Mutating a small helical binder against the flavoprotein NrdI

The target is NrdI, the class Ib ribonucleoside-diphosphate reductase assembly flavoprotein, from Erysipelothrix sp.

Target sequence: MKVIYDSLSGKAKAFASNLGYEIVDIKEVKDQIVVGPLFLVTRNSGYGEIPQTTLAFMRKNYRSVIGIAVSSNRNWGRYYGAAGDSLERIYKIPCVLKFDGAGQDEDVKVVKEFLDKHK
Starting design (binder): GKNREKFLEKLFDIFQEGLEKIKNEEGLEIAVRLYSKFIKLIEKNEDDEDKAEAILKIFKKFVKQLISQ

The two are predicted to dock like this:
């Protein structure tokens, strides 16, 4: 199990670092096929857009990705974490959690339980 | 302008319909990329209501075409 993170301000990286698995910066692997199983921690971009780095990575690696968590901001209202819904619809991979900023301990626990169950 | 949020919310509604109804992965990826491009078009034209409405109509036409595939 590896956790691939797509982070701009460090928030998605911080969340990923608390999951207890090896973490990999998406920018280092977006053009490669990574041996799975993989978990993606990505971010909401703009008005619920998927980051271009996440799209590039997922086009090559979606078959090995078992779940997605999305860093966003609750102040975005209806756009909150919408990138996760889009990824789930494109690739049929569950968006396990949308979290605010770097997430809370309860958020980390939810994703850790998911990963432990699928490991 | 003051109308930017109105037009972006309409664009999002059309995009969400596309995500629900488009059946193939390639069509969904196209819709995602078009959504990002059309956000920029709305932002550039937020002060021209007629042009912003035309942009929404064009996006809706593309989404309908992707749904029909």
């Amino acid at each position: 199990m590896k956790v691939i993170y797509d982070s701009l301000s460090g928030k998605a990286k911080a969340f990923a670092s608390n999951l207890g698995y090896e973490i990999v910066d998406i920018k280092e692997v977006k053009d490669q096929i990574v041996v799975g199983p993989l978990f993606l921690v990505t971010r909401n971009s703009g008005y619920g857009e998927i980051p271009q780095t996440t799209l590039a990575f997922m086009r090559k690696n979606y078959r090995s990705v078992i779940g997605i968590a999305v860093s966003s901001n609750r102040n975005w209202g209806r756009y909150y974490g919408a990138a996760g819904d889009s990824l789930e619809r494109i690739y049929k991979i569950p968006c396990v959690l949308k979290f605010d900023g770097a997430g809370q301990d309860e958020d980390v626990k939810v994703v850790k339980e998911f990963l432990d169950k699928h490991k | 302008g003051k109308n930017r949020e109105k037009f972006l919310e309409k664009l999002f509604d059309i995009f969400q319909e596309g995500l629900e109804k488009i059946k193939n992965e390639e069509g969904l990826e196209i819709a995602v990329r078009l959504y990002s491009k059309f956000i920029k078009l709305i932002e550039k034209n937020e002060d021209d209501e007629d042009k912003a409405e035309a942009i929404l109509k064009i996006f809706k036409k593309f989404v309908k075409q992707l749904i029909s595939q």

All structures here are computed models, and the direction of every change in binding is likewise a computational prediction that no measurement has confirmed.

Trial 1. Would Arg4 to Trp on helix 1, together with Glu25 to Phe on helix 2, tighten or loosen the grip on the target?
Result: Loosen it, by prediction. Arg4 to Trp with Glu25 to Phe ranks below the current lead, which is still the starting design. Glu25 sits against the target's Tyr91; Phe25 reaches both Ile90 and Tyr91. Residue 4 only grazes Tyr47 in either form. Meanwhile the binder's Glu29 loses its hydrogen bond to Tyr91. Perhaps the bulky Phe25 gains surface at its neighbor's expense, but the two mutations were not separated.

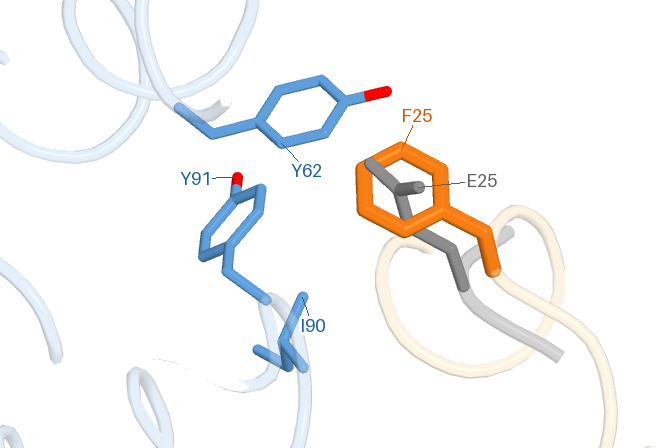
Glu25 to Phe beside the target's Tyr62, Ile90 and Tyr91, with the old side chain in gray, the new one in orange and the target's residues in blue. Dashes in these pictures mark polar contacts in a single prediction; the text counts only contacts that most of the models share.

Trial 2. Is the variant with Leu8 to Phe on helix 1 and Arg33 to Lys on helix 2 a stronger or weaker binder than the current lead?
Result: Neither; Leu8 to Phe with Arg33 to Lys is predicted to be about on par, and the lead stays. Leu8 rests on the target's Tyr47, and so does Phe8, whose backbone also hydrogen-bonds to Tyr79. Arg33 lies near the target's Arg59, positive beside positive. Lys33 touches Leu55 but keeps that clash of charge, which may be why the extra contacts bring no visible gain.

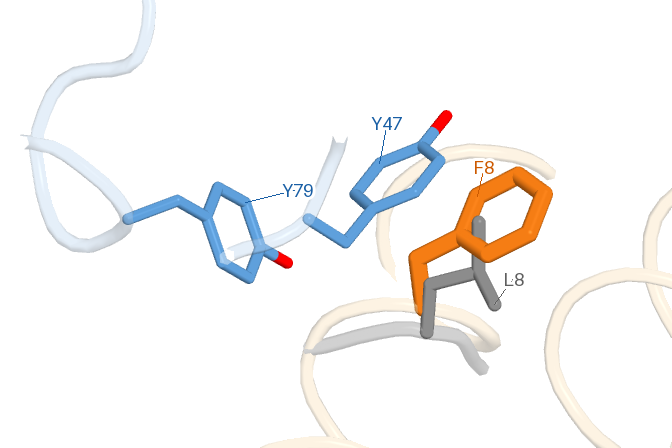
Leu8 to Phe, shown with the target's Tyr47 and Tyr79.

Trial 3. For the Glu20 to Pro variant, near the end of helix 1, what is the direction of any change in binding to the target?
Result: Downward; Glu20 to Pro is predicted to weaken binding, and the lead is unchanged. In the lead, the backbones of Leu19 and Glu20 both hydrogen-bond to the target's Arg89. With the mutation both bonds disappear, although Pro20 lies against Arg89 and the binder's Gln16 picks up a hydrogen bond to Ser86. Proline fits poorly within a helix, so a local disturbance of the backbone is a reasonable inference.

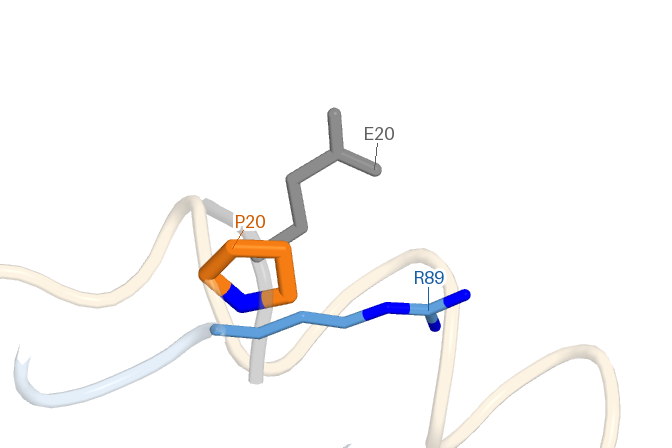
Glu20 to Pro near the target's Arg89, with the old binder laid onto the new pose.

Trial 4. Does Val32 to Ala, in the middle of helix 2, give this binder better affinity for the target than the current lead has?
Result: Yes, better predicted affinity; Val32 to Ala becomes the new lead. Val32 touches the target's Ile50, whereas Ala32 touches Leu55. Around it, the binder's Glu25 gains contact and a hydrogen bond with Tyr62, and Glu29 now rests on Tyr91 but gives up its salt bridge with Arg59. The smaller side chain probably suits this spot better, though the trade of contacts does not prove it.

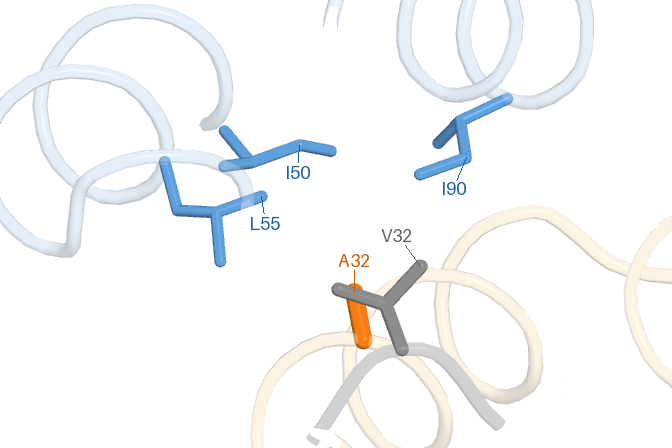
Val32 to Ala, shown with the target's Ile50, Leu55 and Ile90.

Trial 5. Would Glu9 to Ser on helix 1, together with Arg33 to Ile on helix 2, tighten or loosen the grip on the target?
Result: Tighten it, according to the prediction. Glu9 to Ser with Arg33 to Ile is carried forward as the new lead. Glu9 makes only slight contact with the target's Arg78 and Tyr79; Ser9 hydrogen-bonds to Arg78, and its backbone does the same with Tyr79. Arg33 sits close to Arg59, which has the same charge, while Ile33 rests on Leu55. Removing that repulsion may help, but the pair cannot be split into separate credits.

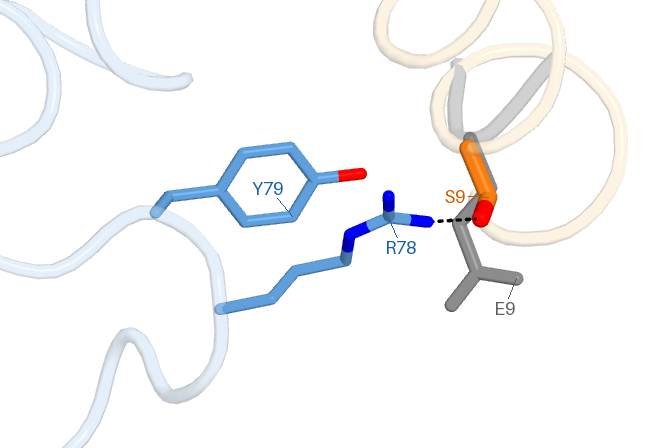
Glu9 to Ser, shown with the target's Arg78 and Tyr79.

Trial 6. Is the Ile30 to Glu variant, changed on helix 2, a stronger or weaker binder than the current lead?
Result: Neither, with Ile30 to Glu predicted to bind about equally well, so the lead holds. Neither Ile30 nor Glu30 has a lasting contact with the target. Swapping a greasy side chain for a charged one therefore alters little at the interface itself, which fits the flat outcome. The one recorded loss is the hydrogen bond from the backbone of the binder's Glu20 to the target's Arg89, and it carries no visible penalty here.

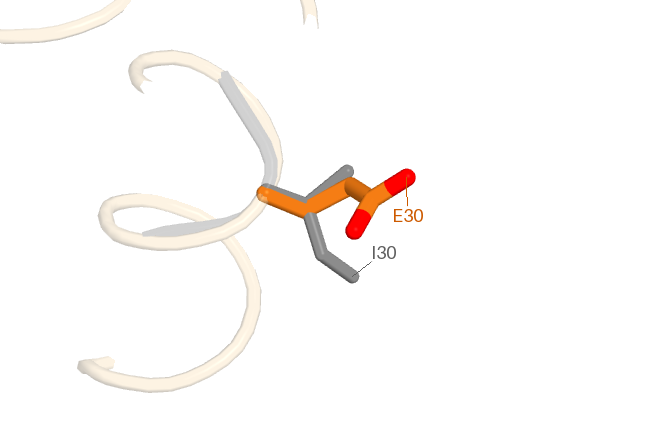
Ile30 to Glu, with no target residue close enough to be drawn.

Trial 7. For the Gln16 to Lys variant, on helix 1, what is the direction of any change in binding to the target?
Result: No directional change is predicted for Gln16 to Lys, and the lead stays in place. Gln16 has no lasting contact with the target. Lys16 brings a positive charge near the target's Arg78, which is also positive. That is an unfavorable pairing on paper, yet the ranking barely moves; the repulsion is presumably too weak to matter much at this position.

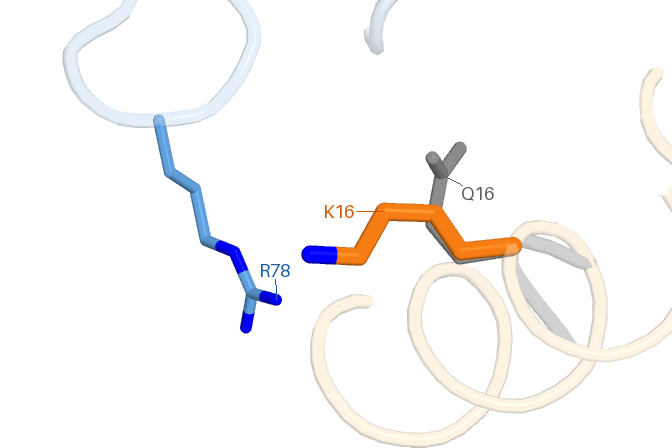
Gln16 to Lys, shown with the target's Arg78.

Trial 8. Does Glu5 to Pro, near the start of helix 1, give this binder better affinity for the target than the current lead has?
Result: No, about equal affinity is expected from Glu5 to Pro, and the lead is retained. Glu5 just brushes the target's Tyr79, and Pro5 has no steady contact at all, so little is lost. Proline is usually better tolerated near the beginning of a helix than farther along it, which may explain why this one does no visible harm.

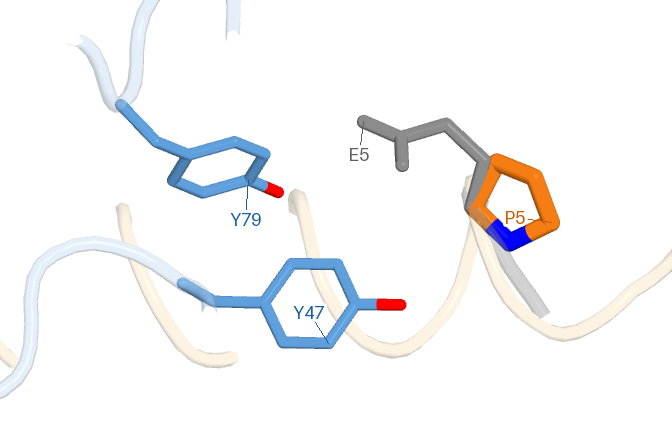
Glu5 to Pro, shown with the target's Tyr47 and Tyr79.

Trial 9. Would Glu5 to Ser and Leu19 to Trp on helix 1, with Glu43 to Arg on helix 2, tighten or loosen the grip on the target?
Result: Loosen it, and by a large predicted margin. Glu5 to Ser, Leu19 to Trp and Glu43 to Arg together are set aside. Leu19 lies against the target's Ser86, Arg89 and Ile90, and its backbone hydrogen-bonds to Arg89. Trp19 covers the same three residues but lacks that bond. Ser5 loses a slight contact with Tyr79, and residue 43 grazes Tyr47 before and after. Trp19 may simply be too bulky, though the trio leaves this unproven.

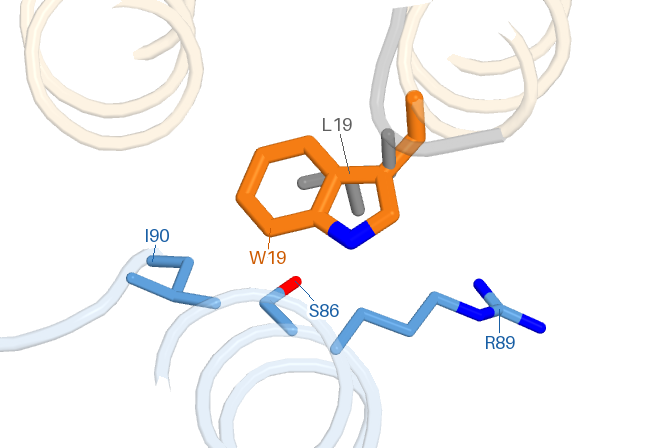
Leu19 to Trp, shown with the target's Ser86, Arg89 and Ile90.

Trial 10. Is the Phe15 to Tyr variant, changed on helix 1, a stronger or weaker binder than the current lead?
Result: Neither; Phe15 to Tyr is predicted to be level with the lead, which remains. Phe15 has only a marginal contact with the target's Ser86, while Tyr15 forms a hydrogen bond with it. The two side chains are similar in size and both aromatic, so the swap is mild. The added polar contact apparently buys little, perhaps because the hydroxyl gives up water to make it.

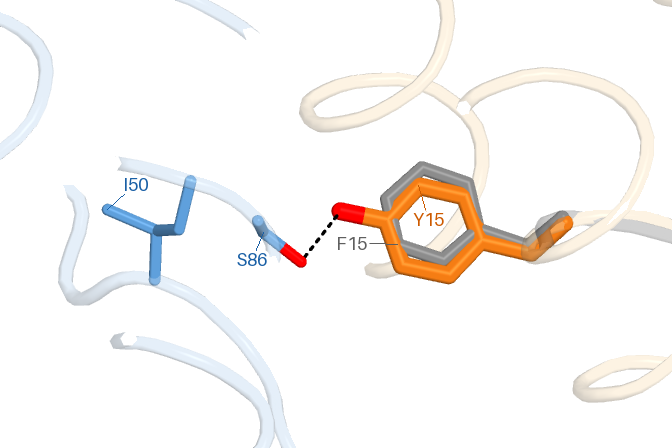
Phe15 to Tyr, shown with the target's Ile50 and Ser86.

Trial 11. For the variant with Arg4 to Val and Lys21 to Glu on helix 1 and Leu28 to Phe on helix 2, what is the direction of any change in binding to the target?
Result: Sharply downward, by prediction. Arg4 to Val, Lys21 to Glu and Leu28 to Phe are not kept. Residue 28 rests on the target's Ile90 as either Leu or Phe. Val4 loses a faint touch on Tyr47, and residue 21 contacts nothing in either form. Elsewhere, the backbones of the binder's Leu19 and Glu20 lose their hydrogen bonds to Arg89, while Phe15 and Gln16 gain contacts with Ser86 and Arg89. These changes do not account for so large a drop.

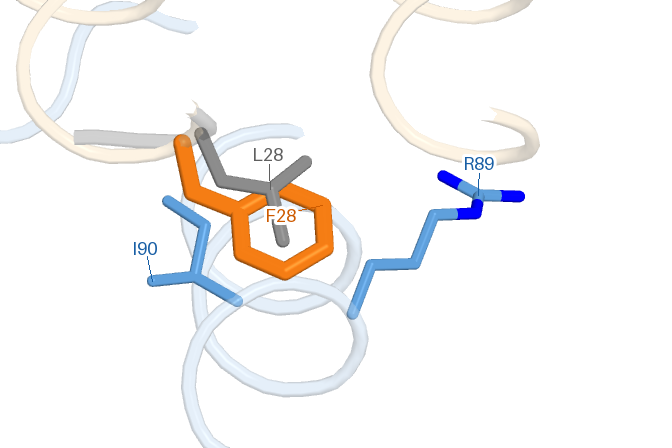
Leu28 to Phe, shown with the target's Arg89 and Ile90.

Trial 12. Does Lys21 to Val on helix 1, together with Glu25 to Val on helix 2, give this binder better affinity for the target than the current lead has?
Result: No, the predicted affinity is about equal for Lys21 to Val with Glu25 to Val, and the lead continues. Glu25 touches the target's Tyr62 and Tyr91 and hydrogen-bonds to Tyr62; Val25 keeps only Tyr91. Residue 21 has no lasting contact either way. The binder's Phe15 and Ala32 gain contact with Ser86 and Leu55, while Ser9 loses its backbone bond to Tyr79. Gains and losses may roughly cancel.

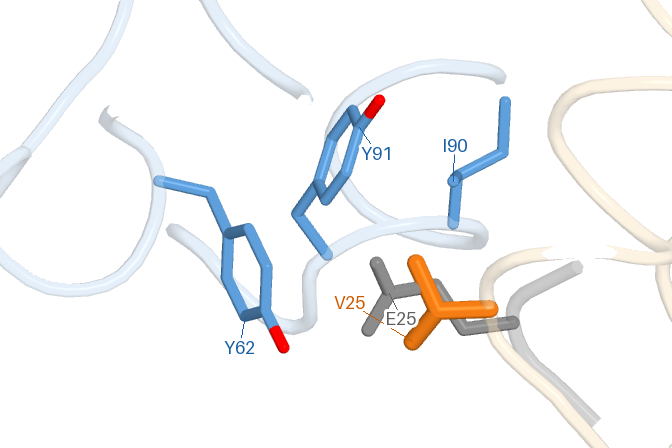
Glu25 to Val, shown with the target's Tyr62, Ile90 and Tyr91.

Trial 13. Would Ala32 to Leu together with Tyr35 to Val, both on helix 2, tighten or loosen the grip on the target?
Result: Loosen it, with a large predicted loss. Ala32 to Leu with Tyr35 to Val is dropped. In the lead, Ala32 lightly touches the target's Ile50 and Ile90, while Tyr35 rests on Glu49 and its side chain hydrogen-bonds to the backbone of Tyr47. The variant's modeled placement is too uncertain to read new contacts from. Valine cannot make tyrosine's hydrogen bond, and leucine is larger than alanine; either could contribute.

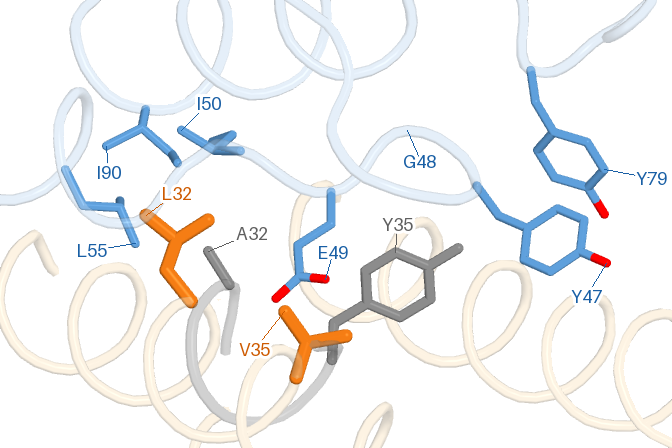
Ala32 to Leu and Tyr35 to Val, shown with target residues including Tyr47, Glu49, Ile50 and Leu55.

Trial 14. Is the variant with Ser9 to Arg and Phe15 to Leu on helix 1, and Glu29 to Val on helix 2, a stronger or weaker binder than the current lead?
Result: Weaker, by prediction; Ser9 to Arg, Phe15 to Leu and Glu29 to Val leave the lead as it was. Glu29 has a salt bridge with the target's Arg59 and a hydrogen bond to Tyr91, and Val29 has neither. Arg9 puts positive charge beside Arg78, Leu15 drops a slight contact with Ser86, and the binder's Asp13 loses its salt bridge with Arg78. Poorer charge pairing is a likely factor, shared among three mutations.

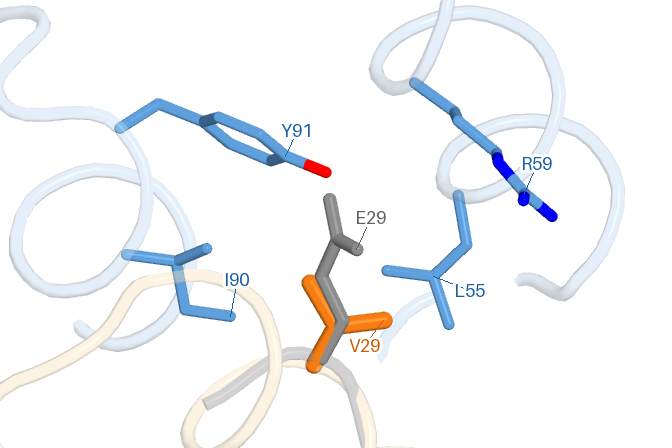
Glu29 to Val, shown with the target's Leu55, Arg59, Ile90 and Tyr91.

Trial 15. For the variant with Asp13 to Pro on helix 1 and Glu43 to Trp on helix 2, what is the direction of any change in binding to the target?
Result: Downward; Asp13 to Pro with Glu43 to Trp is predicted to bind less well, and the lead stands. Asp13 forms a salt bridge with the target's Arg78, whereas Pro13 has no steady contact. The binder's Ser9 also loses its bonds to Arg78 and Tyr79, although Phe15 gains contact with Ser86. Residue 43 stays at the fringe near Tyr47. Losing a negative charge opposite Arg78 probably hurts, as may a proline in mid-helix.

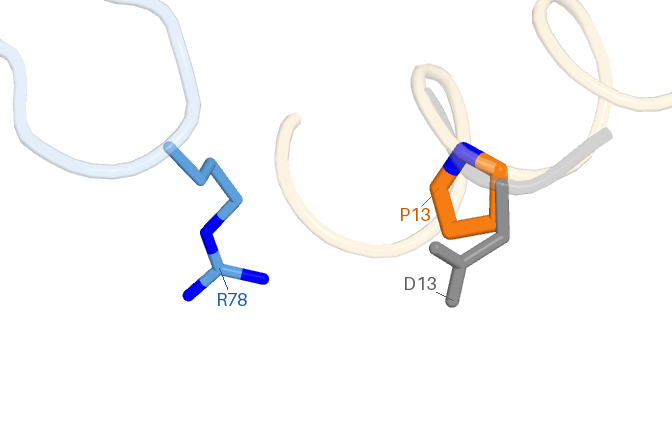
Asp13 to Pro, shown with the target's Arg78.

Trial 16. Does Ile39 to Trp, on helix 2, give this binder better affinity for the target than the current lead has?
Result: No, much poorer affinity is predicted for Ile39 to Trp, which is not adopted. Ile39 sits against the target's Tyr47 and Glu49. Trp39 touches both and adds Gly46, so the local contact list actually grows. Away from the site, the backbones of the binder's Ser9 and Glu20 lose hydrogen bonds to Tyr79 and Arg89. The likeliest reading is that tryptophan is too large here.

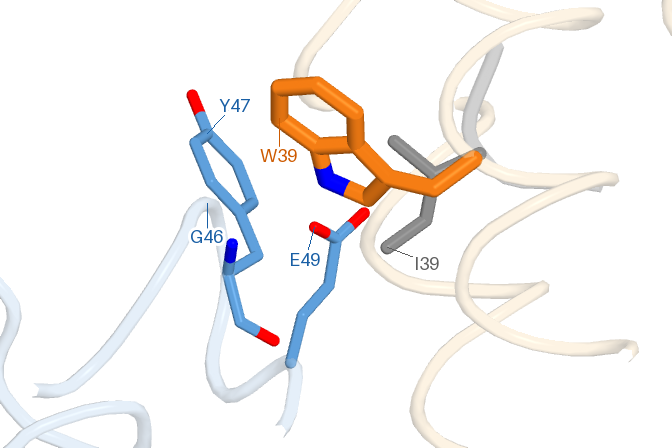
Ile39 to Trp, shown with the target's Gly46, Tyr47 and Glu49.

Trial 17. Would Leu8 to Ile on helix 1, with Glu25 to Ile and Lys40 to Arg on helix 2, tighten or loosen the grip on the target?
Result: Tighten it, by prediction; Leu8 to Ile, Glu25 to Ile and Lys40 to Arg together form the new lead. Leu8 rests on the target's Tyr47, and Ile8 adds Tyr79. Ile25 keeps Glu25's contacts with Tyr62 and Tyr91 without the hydrogen bond to Tyr62. Lys40 has no steady contact, while Arg40 forms a salt bridge with Glu49. That new pairing of opposite charges is an appealing explanation, but no variant isolates it.

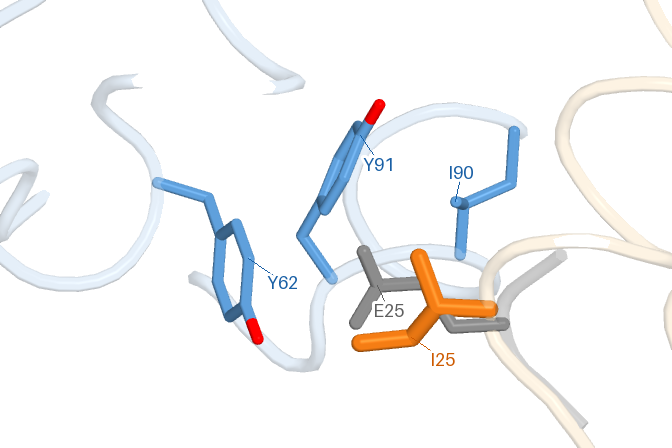
Glu25 to Ile, shown with the target's Tyr62, Ile90 and Tyr91.

Trial 18. Is the variant with Glu5 to Ile and Phe15 to Leu on helix 1, and Glu29 to Asp on helix 2, a stronger or weaker binder than the current lead?
Result: Weaker, by prediction, so Glu5 to Ile, Phe15 to Leu and Glu29 to Asp are not carried forward. Asp29 keeps the salt bridge with the target's Arg59 but loses the hydrogen bond to Tyr91. Glu5, which in this lead touches and hydrogen-bonds to Tyr79, gives way to an Ile5 with no steady contact. Leu15 barely reaches Ser86. Asp is shorter than Glu, which may explain the lost reach at 29, but the share of each mutation is unknown.

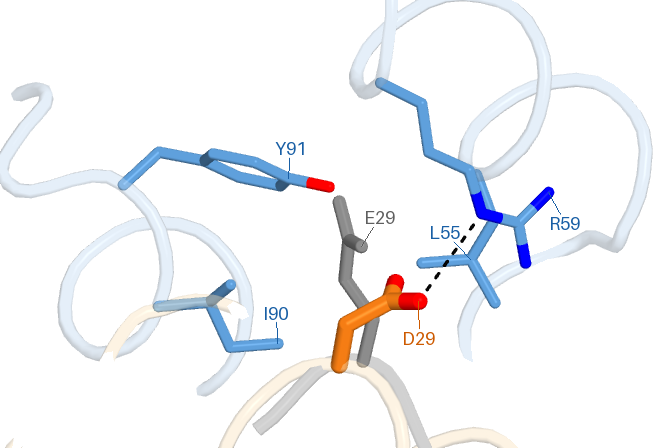
Glu29 to Asp, shown with the target's Leu55, Arg59, Ile90 and Tyr91.

The best design overall is the lead set in trial 17. It carries Leu8 to Ile, Glu9 to Ser, Glu25 to Ile, Val32 to Ala, Arg33 to Ile and Lys40 to Arg, and it is predicted to bind far better than the starting design.

Final design (binder): GKNREKFISKLFDIFQEGLEKIKNIEGLEIAAILYSKFIRLIEKNEDDEDKAEAILKIFKKFVKQLISQ

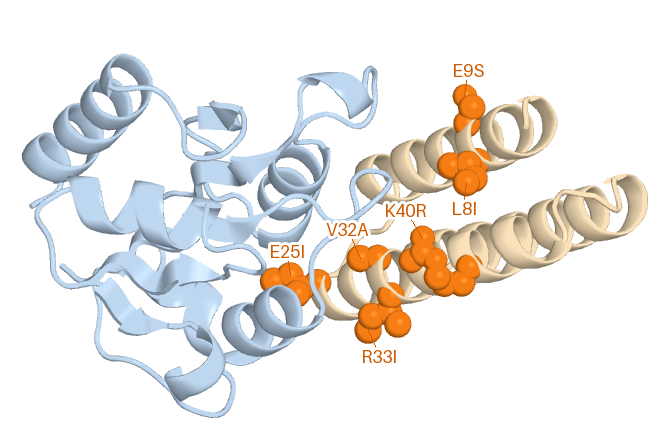
The whole final complex, with the target in pale blue, the binder in pale orange and the side chains that differ from the start as orange spheres.

What does this target want from a binder? The predictions favor charge that complements its own. Its Arg59 and Arg78 face the binder's Glu29 and Asp13, and the designs that replaced either residue ranked lower, though always with other mutations present. Its Glu49 is met by Tyr35, Ser36 and Arg40. Positive charge at position 33 is best avoided: lysine brought no gain, while isoleucine came in with a winning pair.

Between these polar contacts, the predictions favor hydrophobic side chains of moderate size: Ile8 and Ile39 on Tyr47, Phe12 by Arg78 and Tyr79, Leu19 and Leu28 by Ile90, and Ile25 on Tyr62 and Tyr91. Bigger is not better. Trp39 alone was costly, and Trp19, Phe25 and Phe28 each appeared in a losing group. Position 32 favors alanine over valine, and the larger leucine appeared only in a losing pair. Phe15 tolerates tyrosine, while leucine there featured in two losing groups.

Proline is best kept out of the body of helix 1. It did harm alone at position 20 and in a pair at 13, yet was tolerated at 5. Positions 16 and 30 accepted a change of character with little predicted effect, so they offer freedom rather than grip.